The target is a pentapeptide repeat-containing protein from Bacteroidota. Its binding site consists mostly of loops, with a mixture of acidic residues, histidines and hydrophobic side chains.

Target sequence: MYIEEQEFVGIDFKEKPLDKGEYEQCLFKQCDFSESTISQIRFVNCHFDSCNFSLSHTKGTSFQEVHFQNCKLVGVHFDACNPFLFGVSFDNCQLNLSSFYGRDLRKTRFLSCSLQEVDFAGANLSQAIFSDCNLSGALFDETNLEKADLRTAWNFSINPETNRIQKAKFSKEGLPGLLHKYALIIE

Starting nanobody (VHH): QVQLQESGGGLVQAGGSLRLSCTTSGFPSNIAILSWFRQAPGEEREFVGRIYLSNGYTRYADSVKGRFTISRDNAKNTFYLQMNSLKTEDTAVYYCAAGTRDLLSLYWGQGTQVTVSS

Predicted complex (target, then binder):
């Protein structure tokens, strides 16, 4: 089924999951997808505002040019999504414990997000922007951060010996986050 | 009060196996994620593996993939790390850490020593 330019407001999809199909240019506001399945659903140019996706099941879900604003996405597996044309952006979202393991995230924008304990291992984050983001406990291992902007991100720990950080932007205050491997005493 | 306690550490010869336990109690809501980390002397704490309890998804560090397995005892608040084909480089203090679905941070255990001799 194919649906375009529809608005879904205040719907609880836990009891009656969203029908499988393609949703193009749709707006979802204040919808609850938590612990429900959105597997195999295609979202193209969709906007989610104030939605809850925490612990949703995303096997084969397609997110193409999708924007999340004011959303809770705790424990979401974006690495289980369909990788074809995968494109997301996040503004004021809670993404704690979610996973982007091995995912292509070039130029992805994370604006004012909580990214605590997020799995970015193996991800391509070249030129990604982390504006005002909390990265406490986020996993960076074999992660491409070339030219990424972390000047306003905080609490990250990124080992330069196992991650690509060439030309990445950091604040002076964030530089200790590159040195945790050495257990320095910084006063 | 929240408690995580690791047990099952000890001395084992290379090529051997060991099972670690992580017993949890006092959590304010259901645990959503359980992770294992390890730390050798003078080194930064290293991710070992993680299980997401909502769907059973697991991820392991490349250095342990295929040798280590995380499991859970559903009848008790206990999680396991089964470690097979142990190598001397697996020598470390092992920590479990857990979070709830409303997590802002992980709760950490005290650690258990694993020593792998040649």
């Amino acid at each position: 089924m194919y649906i375009e330019e529809q608005e879904f407001v205040g719907i609880d999809f836990k009891e009656k999951p969203l029908d499988k199909g393609e949703y193009e240019q749709c707006l979802f506001k204040q919808c609850d997808f938590s612990e429900s399945t959105i597997s195999q659903i295609r979202f193209v140019n969709c906007h989610f505002d104030s939605c809850n996706f925490s612990l949703s099941h995303t096997k084969g879900t397609s997110f193409q040019e999708v924007h999340f604003q004011n959303c809770k996405l705790v424990g979401v597996h974006f690495d289980a999504c369909n990788p074809f044309l995968f494109g997301v952006s996040f503004d004021n979202c809670q993404l704690n414990l979610s996973s982007f393991y091995g995912r292509d995230l070039r130029k992805t924008r994370f604006l004012s997000c909580s990214l605590q304990e997020v799995d970015f291992a193996g991800a391509n984050l070249s030129q990604a922007i982390f504006s005002d983001c909390n990265l406490s406990g986020a996993l960076f291992d074999e992660t491409n951060l070339e030219k990424a902007d972390l000047r306003t991100a905080w609490n990250f720990s990124i080992n330069p010996e196992t991650n690509r950080i060439q030309k990445a932007k950091f604040s002076k205050e964030g530089l200790p986050g590159l040195l945790h491997k050495y257990a320095l005493i910084i006063e | 009060q929240v408690q995580l306690q690791e047990s099952g550490g000890g001395l084992v010869q290379a090529g051997g196996s060991l099972r670690l336990s992580c017993t949890t109690s006092g959590f304010p809501s259901n645990i959503a994620i359980l992770s294992w980390f390890r730390q050798a002397p003078g080194e930064e704490r290293e991710f070992v593996g993680r299980i997401y309890l909502s769907n059973g998804y697991t991820r392991y560090a490349d250095s342990v993939k295929g040798r280590f397995t995380i499991s859970r005892d559903n009848a008790k608040n206990t999680f396991y790390l089964q470690m097979n084909s142990l190598k001397t480089e697996d020598t470390a203090v092992y920590y479990c850490a857990a979070g709830t679905r409303d997590l802002l941070s992980l709760y950490w255990g005290q650690g258990t020593q694993v020593t792998v001799s040649s």

Every structure and binding verdict here comes from computation, not from experiment. Numbering runs sequentially along each chain, without an antibody scheme, and residues belong to the nanobody unless marked as the target's. Each variant is compared with the working design, the best so far, which is initially the starting nanobody.

## Variant 1

Problem: What follows from changing asparagine 55 to aspartate in CDR2?

Solution: Predicted affinity is much higher, and this becomes the working design. Asn55 only grazes target His57 and His77, whereas Asp55 rests against both and hydrogen-bonds to the latter. A carboxylate plausibly suits these histidines, which can donate hydrogen bonds and carry positive charge. Elsewhere, Asp62 gains a hydrogen bond to target Tyr101.

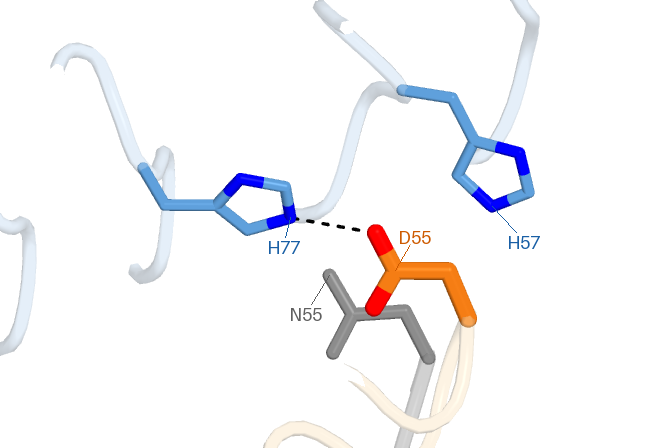
Asparagine 55 to aspartate, with the old side chain gray, the new one orange, and target His57 and His77 blue. These views use one predicted model apiece and draw its polar contacts as dashes; a bond that most other predictions lack is treated as absent in the text.

## Variant 2

Problem: How does the design respond to arginine 59 to threonine in CDR2, with arginine 101 to lysine in CDR3?

Solution: The pair is computed to be strongly unfavorable. Arg59 had met target Tyr101 and formed a salt bridge with target Asp119, while Arg101 had paired with target Glu35 and touched target Leu55. The variant cannot be placed reliably, and neither substitution can be blamed alone.

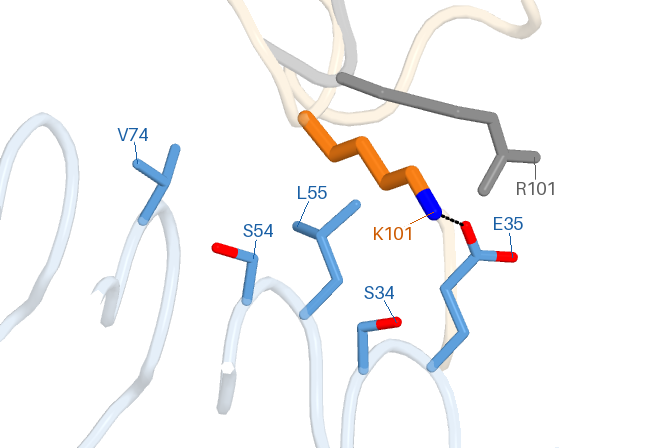
Arginine 101 to lysine, near target Glu35 and Leu55.

## Variant 3

Problem: What is the effect of aspartate 55 to serine?

Solution: The variant is predicted to bind much more weakly. Ser55 still touches target His57 and hydrogen-bonds to target His77, but no longer lies snugly against the latter. Ser54 even gains a hydrogen bond to target His57, suggesting that aspartate's charge or fit matters beyond hydrogen bonding.

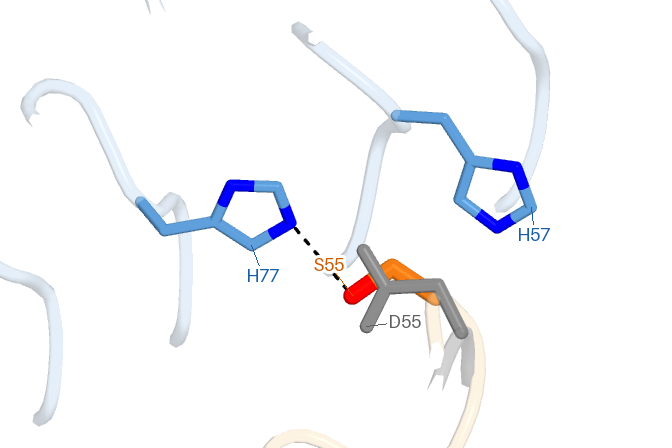
Aspartate 55 to serine, beside target His57 and His77.

## Variant 4

Problem: What happens when aspartate 55 to tyrosine accompanies arginine 59 to tryptophan?

Solution: The predicted effect is strongly negative. Bulky neutral rings replace the acid beside the target's histidines and the base paired with target Asp119. Losing those charges is a plausible cause, though no dependable structure shows where the rings would sit.

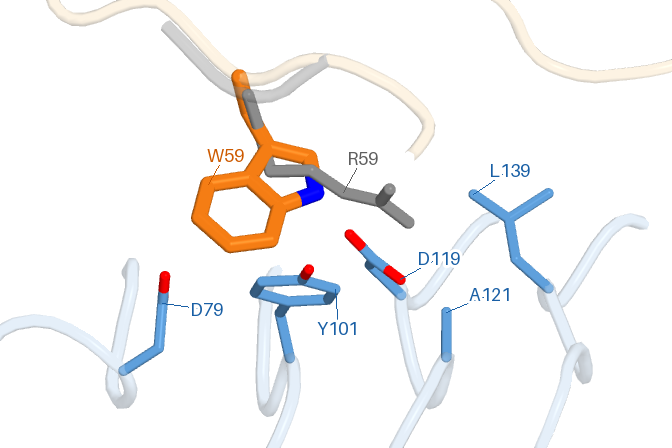
Arginine 59 to tryptophan, laid onto the earlier design's pose near target Tyr101 and Asp119.

## Variant 5

Problem: What does arginine 59 to alanine do on its own?

Solution: Predicted affinity is far lower, and the binding geometry becomes uncertain. A methyl group cannot form the salt bridge to target Asp119 and offers little surface to target Tyr101. This single substitution points to Arg59 as an anchor.

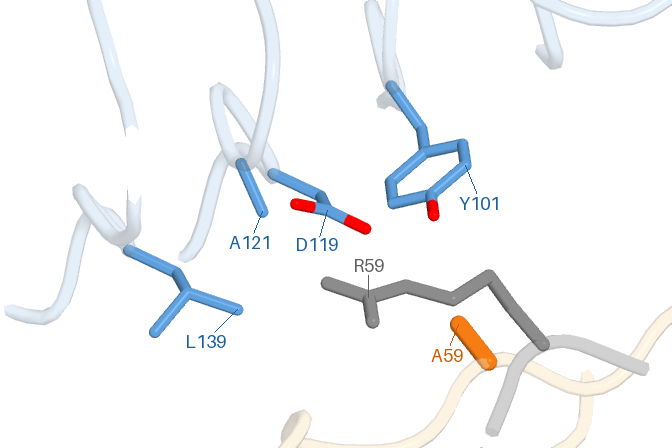
Arginine 59 to alanine, with target Tyr101 and Asp119.

## Variant 6

Problem: How do isoleucine 33 to histidine in CDR1 and aspartate 102 to tryptophan in CDR3 fare together?

Solution: They are computed to be highly unfavorable. Ile33 had leaned on target Leu97, and Asp102 had just brushed target Lys72. A polar ring may suit that leucine poorly, or tryptophan may be too large, but without a trustworthy model the cause stays open.

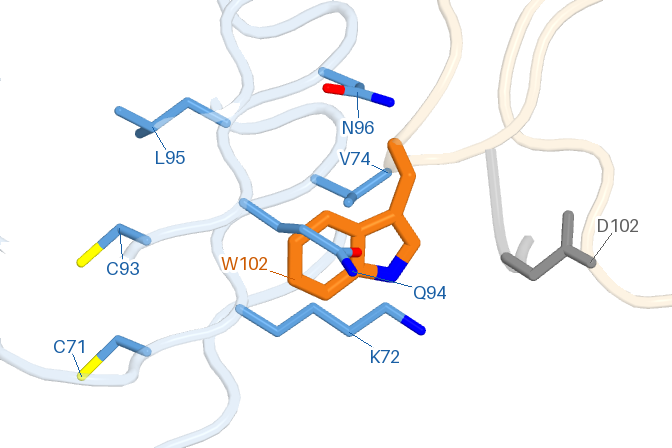
Aspartate 102 to tryptophan, overlaid on the earlier design's pose near target Lys72 and Val74.

## Variant 7

Problem: What comes of serine 54 to tyrosine in CDR2, with serine 105 to glycine in CDR3?

Solution: The variant is predicted to bind more tightly and becomes the working design. Ser54 offered only a backbone hydrogen bond to target His57. Tyr54 spreads across target Leu55, His57 and His77, hydrogen-bonding to the last and to the backbone of target Ser56 and Gly75, while Asp55 loses its close fit against the histidines. Position 105, previously without steady contact, now grazes target Leu97. The tyrosine looks the likelier contributor, but its effect is not isolated.

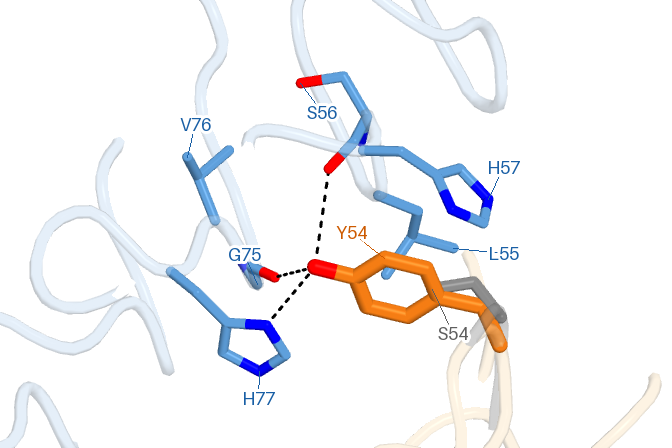
Serine 54 to tyrosine, among target Leu55, His57, Gly75 and His77.

## Variant 8

Problem: With Tyr54 in place, what does aspartate 55 to tyrosine do?

Solution: The predicted effect is sharply negative. Tyr55 trades the hydrogen bond to target His77 for bonds to the backbone of target Leu55 and His57, and lies against target Ser56 and His57. Tyr54 gains contact with target Glu35 but loses its hold on target Ser56 and His57. The missing charge and disturbed neighbor probably outweigh the additions.

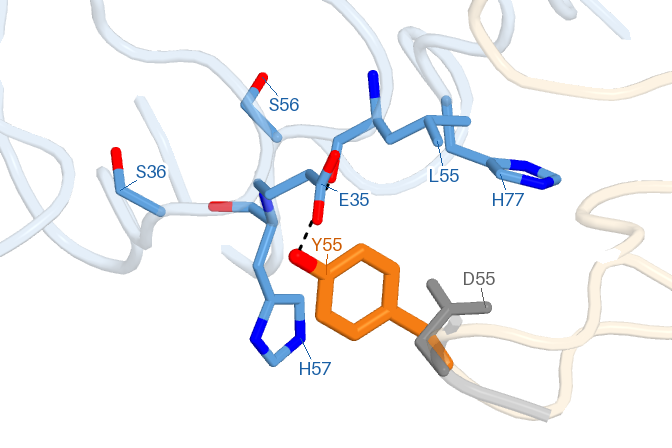
Aspartate 55 to tyrosine, near target Ser56, His57 and His77.

## Variant 9

Problem: How does aspartate 55 to proline affect the design?

Solution: It is predicted to bind far more weakly. The hydrogen bond to target His77 disappears, and Pro55 finds no lasting partner. Tyr54 also loses its bonds to the backbone of target Ser56 and Gly75, so proline may distort the loop as well as remove the charge.

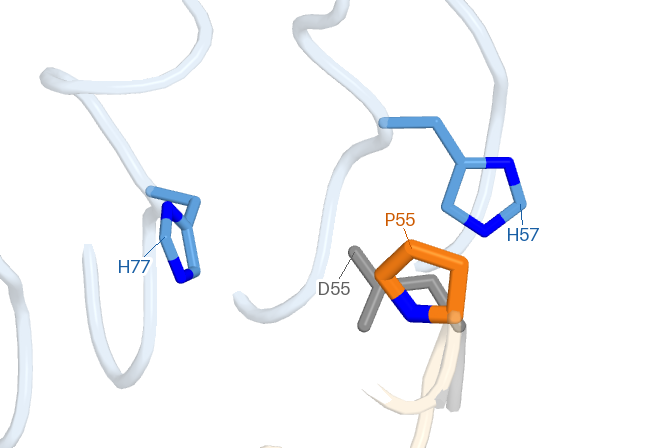
Aspartate 55 to proline, beside target His57 and His77.

## Variant 10

Problem: In CDR3, what results from glycine 99 to tyrosine, threonine 100 to serine and arginine 101 to lysine?

Solution: Predicted affinity is higher, and all three enter the working design. Where Gly99 had no steady contact, Tyr99 covers target Val74 and Leu97. Lys101 keeps the salt bridge to target Glu35 and nestles against it, while position 100 stays uninvolved. Elsewhere, Arg50 gains a salt bridge to target Glu117, and Glu44 lets go of target Lys181. Burying the hydrophobic patch may explain the gain, though the substitutions are not tested separately.

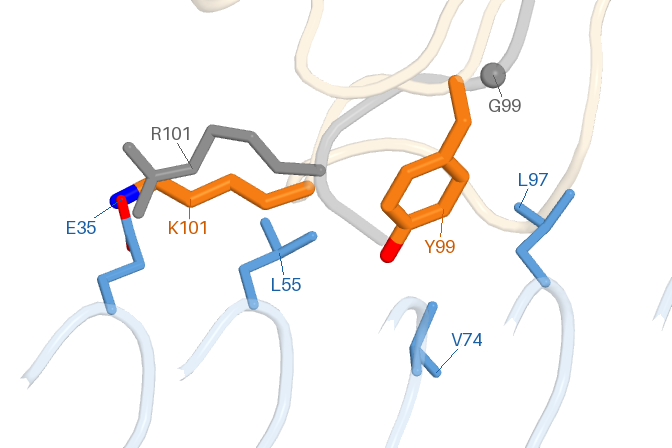
Arginine 101 to lysine and glycine 99 to tyrosine, with target Glu35, Leu55, Val74 and Leu97.

## Variant 11

Problem: What is the joint effect of isoleucine 33 to leucine in CDR1, and arginine 50 to asparagine and tyrosine 52 to histidine in CDR2?

Solution: The combination is computed to be very unfavorable, and no reliable complex emerges. Ile33 had touched target Leu55 and Leu97, and Arg50 had paired with target Glu117. Tyr52 had rested on target Gly75 and His77 while hydrogen-bonding to the backbone of target Leu97. Any of the substitutions could be responsible.

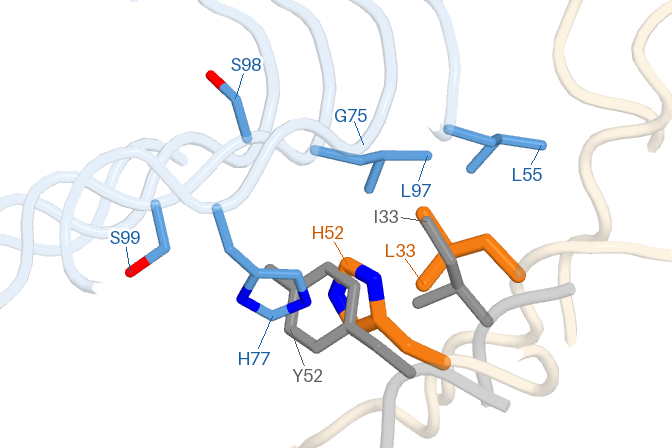
Tyrosine 52 to histidine and isoleucine 33 to leucine, near target Leu55, His77 and Leu97.

## Variant 12

Problem: What follows from tyrosine 54 to asparagine with arginine 59 to serine?

Solution: Predicted affinity is much lower. Asn54 still meets target Leu55 and His57, and its hydrogen bond moves from the backbone of target Gly75 to that of target Leu55. Ser59 holds neither target Tyr101 nor target Asp119. That loss echoes the alanine result, although position 54 may contribute too.

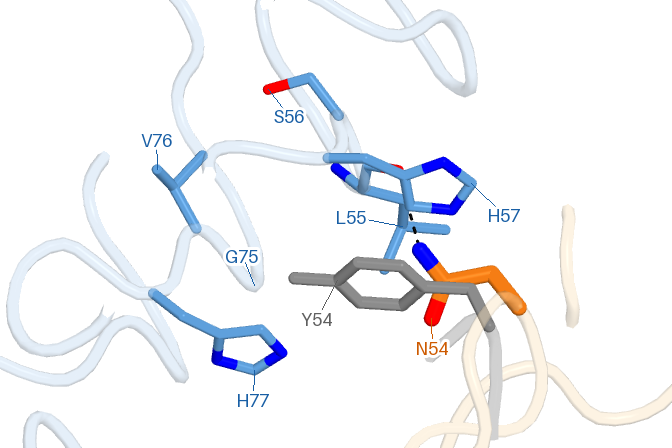
Tyrosine 54 to asparagine, among target Leu55, His57 and Gly75.

## Variant 13

Problem: How do tyrosine 57 to threonine and arginine 59 to tryptophan, both in CDR2, fare?

Solution: Their predicted effect is strongly negative, with no convincing placement on the target. Threonine is probably too short to reproduce Tyr57's contact with target His77 and hydrogen bond to target Asp79. Tryptophan, for all its surface, cannot replace the salt bridge to target Asp119.

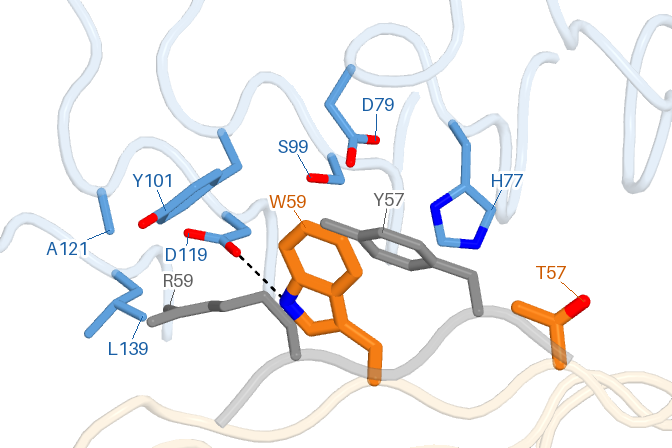
Arginine 59 to tryptophan and tyrosine 57 to threonine, with target His77, Asp79, Tyr101 and Asp119.

## Variant 14

Problem: What happens with tyrosine 54 to serine and tyrosine 99 to alanine?

Solution: The variant is predicted to bind more weakly. Ser54 only skims target Leu55 and His57 and lacks the hydrogen bond to target Gly75. Ala99 loses target Val74 and hardly reaches target Leu97. This suggests that the rings provide useful coverage, without showing each one's share.

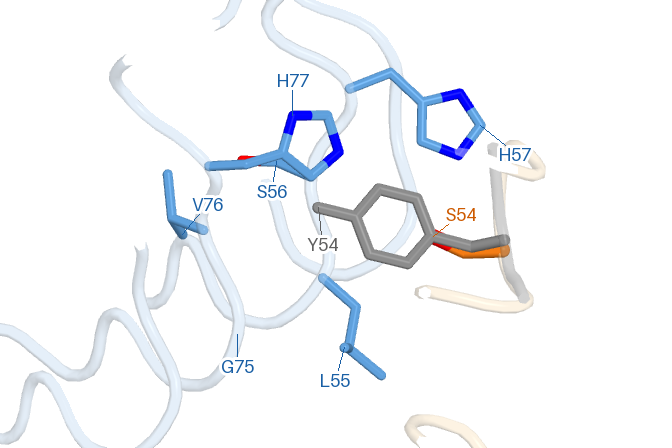
Tyrosine 54 to serine, near target Leu55, His57 and Gly75.

## Variant 15

Problem: What does tyrosine 57 to asparagine do alone?

Solution: The substitution is computed to be unfavorable. Asn57 keeps contact with target His77 and hydrogen-bonds to it, but the bond to target Asp79 is gone. Tyr52 also loses its contacts with target Gly75 and Leu97, so the larger Tyr57 may both reach the acid and steady its neighbors.

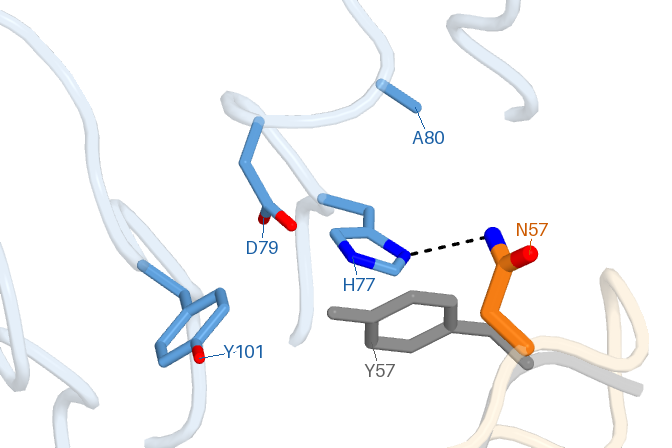
Tyrosine 57 to asparagine, beside target His77 and Asp79.

## What the predictions favor

The best design is variant 10, predicted to bind much more tightly than the start. It carries the new residues Tyr54, Asp55, Tyr99, Ser100, Lys101 and Gly105.

Final sequence: QVQLQESGGGLVQAGGSLRLSCTTSGFPSNIAILSWFRQAPGEEREFVGRIYLYDGYTRYADSVKGRFTISRDNAKNTFYLQMNSLKTEDTAVYYCAAYSKDLLGLYWGQGTQVTVSS

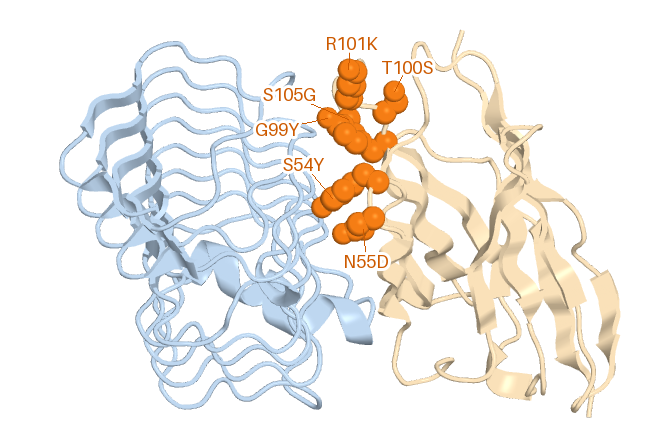
The whole final complex, with the target pale blue, the nanobody pale orange and side chains that differ from the start as orange spheres.

CDR2 carries much of the modelled interface. The clearest preferences, each supported by a single substitution, are for acidic Asp55 beside target His77, long and basic Arg59 at target Asp119, and aromatic Tyr57 spanning target His77 and Asp79.

Combined substitutions give less direct support for Tyr54 over target Leu55 and His57, Tyr99 over target Val74 and Leu97, and keeping hydrophobic Ile33, basic Arg50 and aromatic Tyr52. Either arginine or lysine at position 101 pairs with target Glu35. Framework Glu44 and Phe47, and Leu106 in CDR3, also contact the target but are never varied.

Overall, the predictions favor positive charges opposite the target's acids and tyrosines across its exposed loops. They argue against neutral replacements for Asp55 or Arg59, whether small or bulky, and against shrinking the interface tyrosines, even when a new hydrogen bond appears in exchange.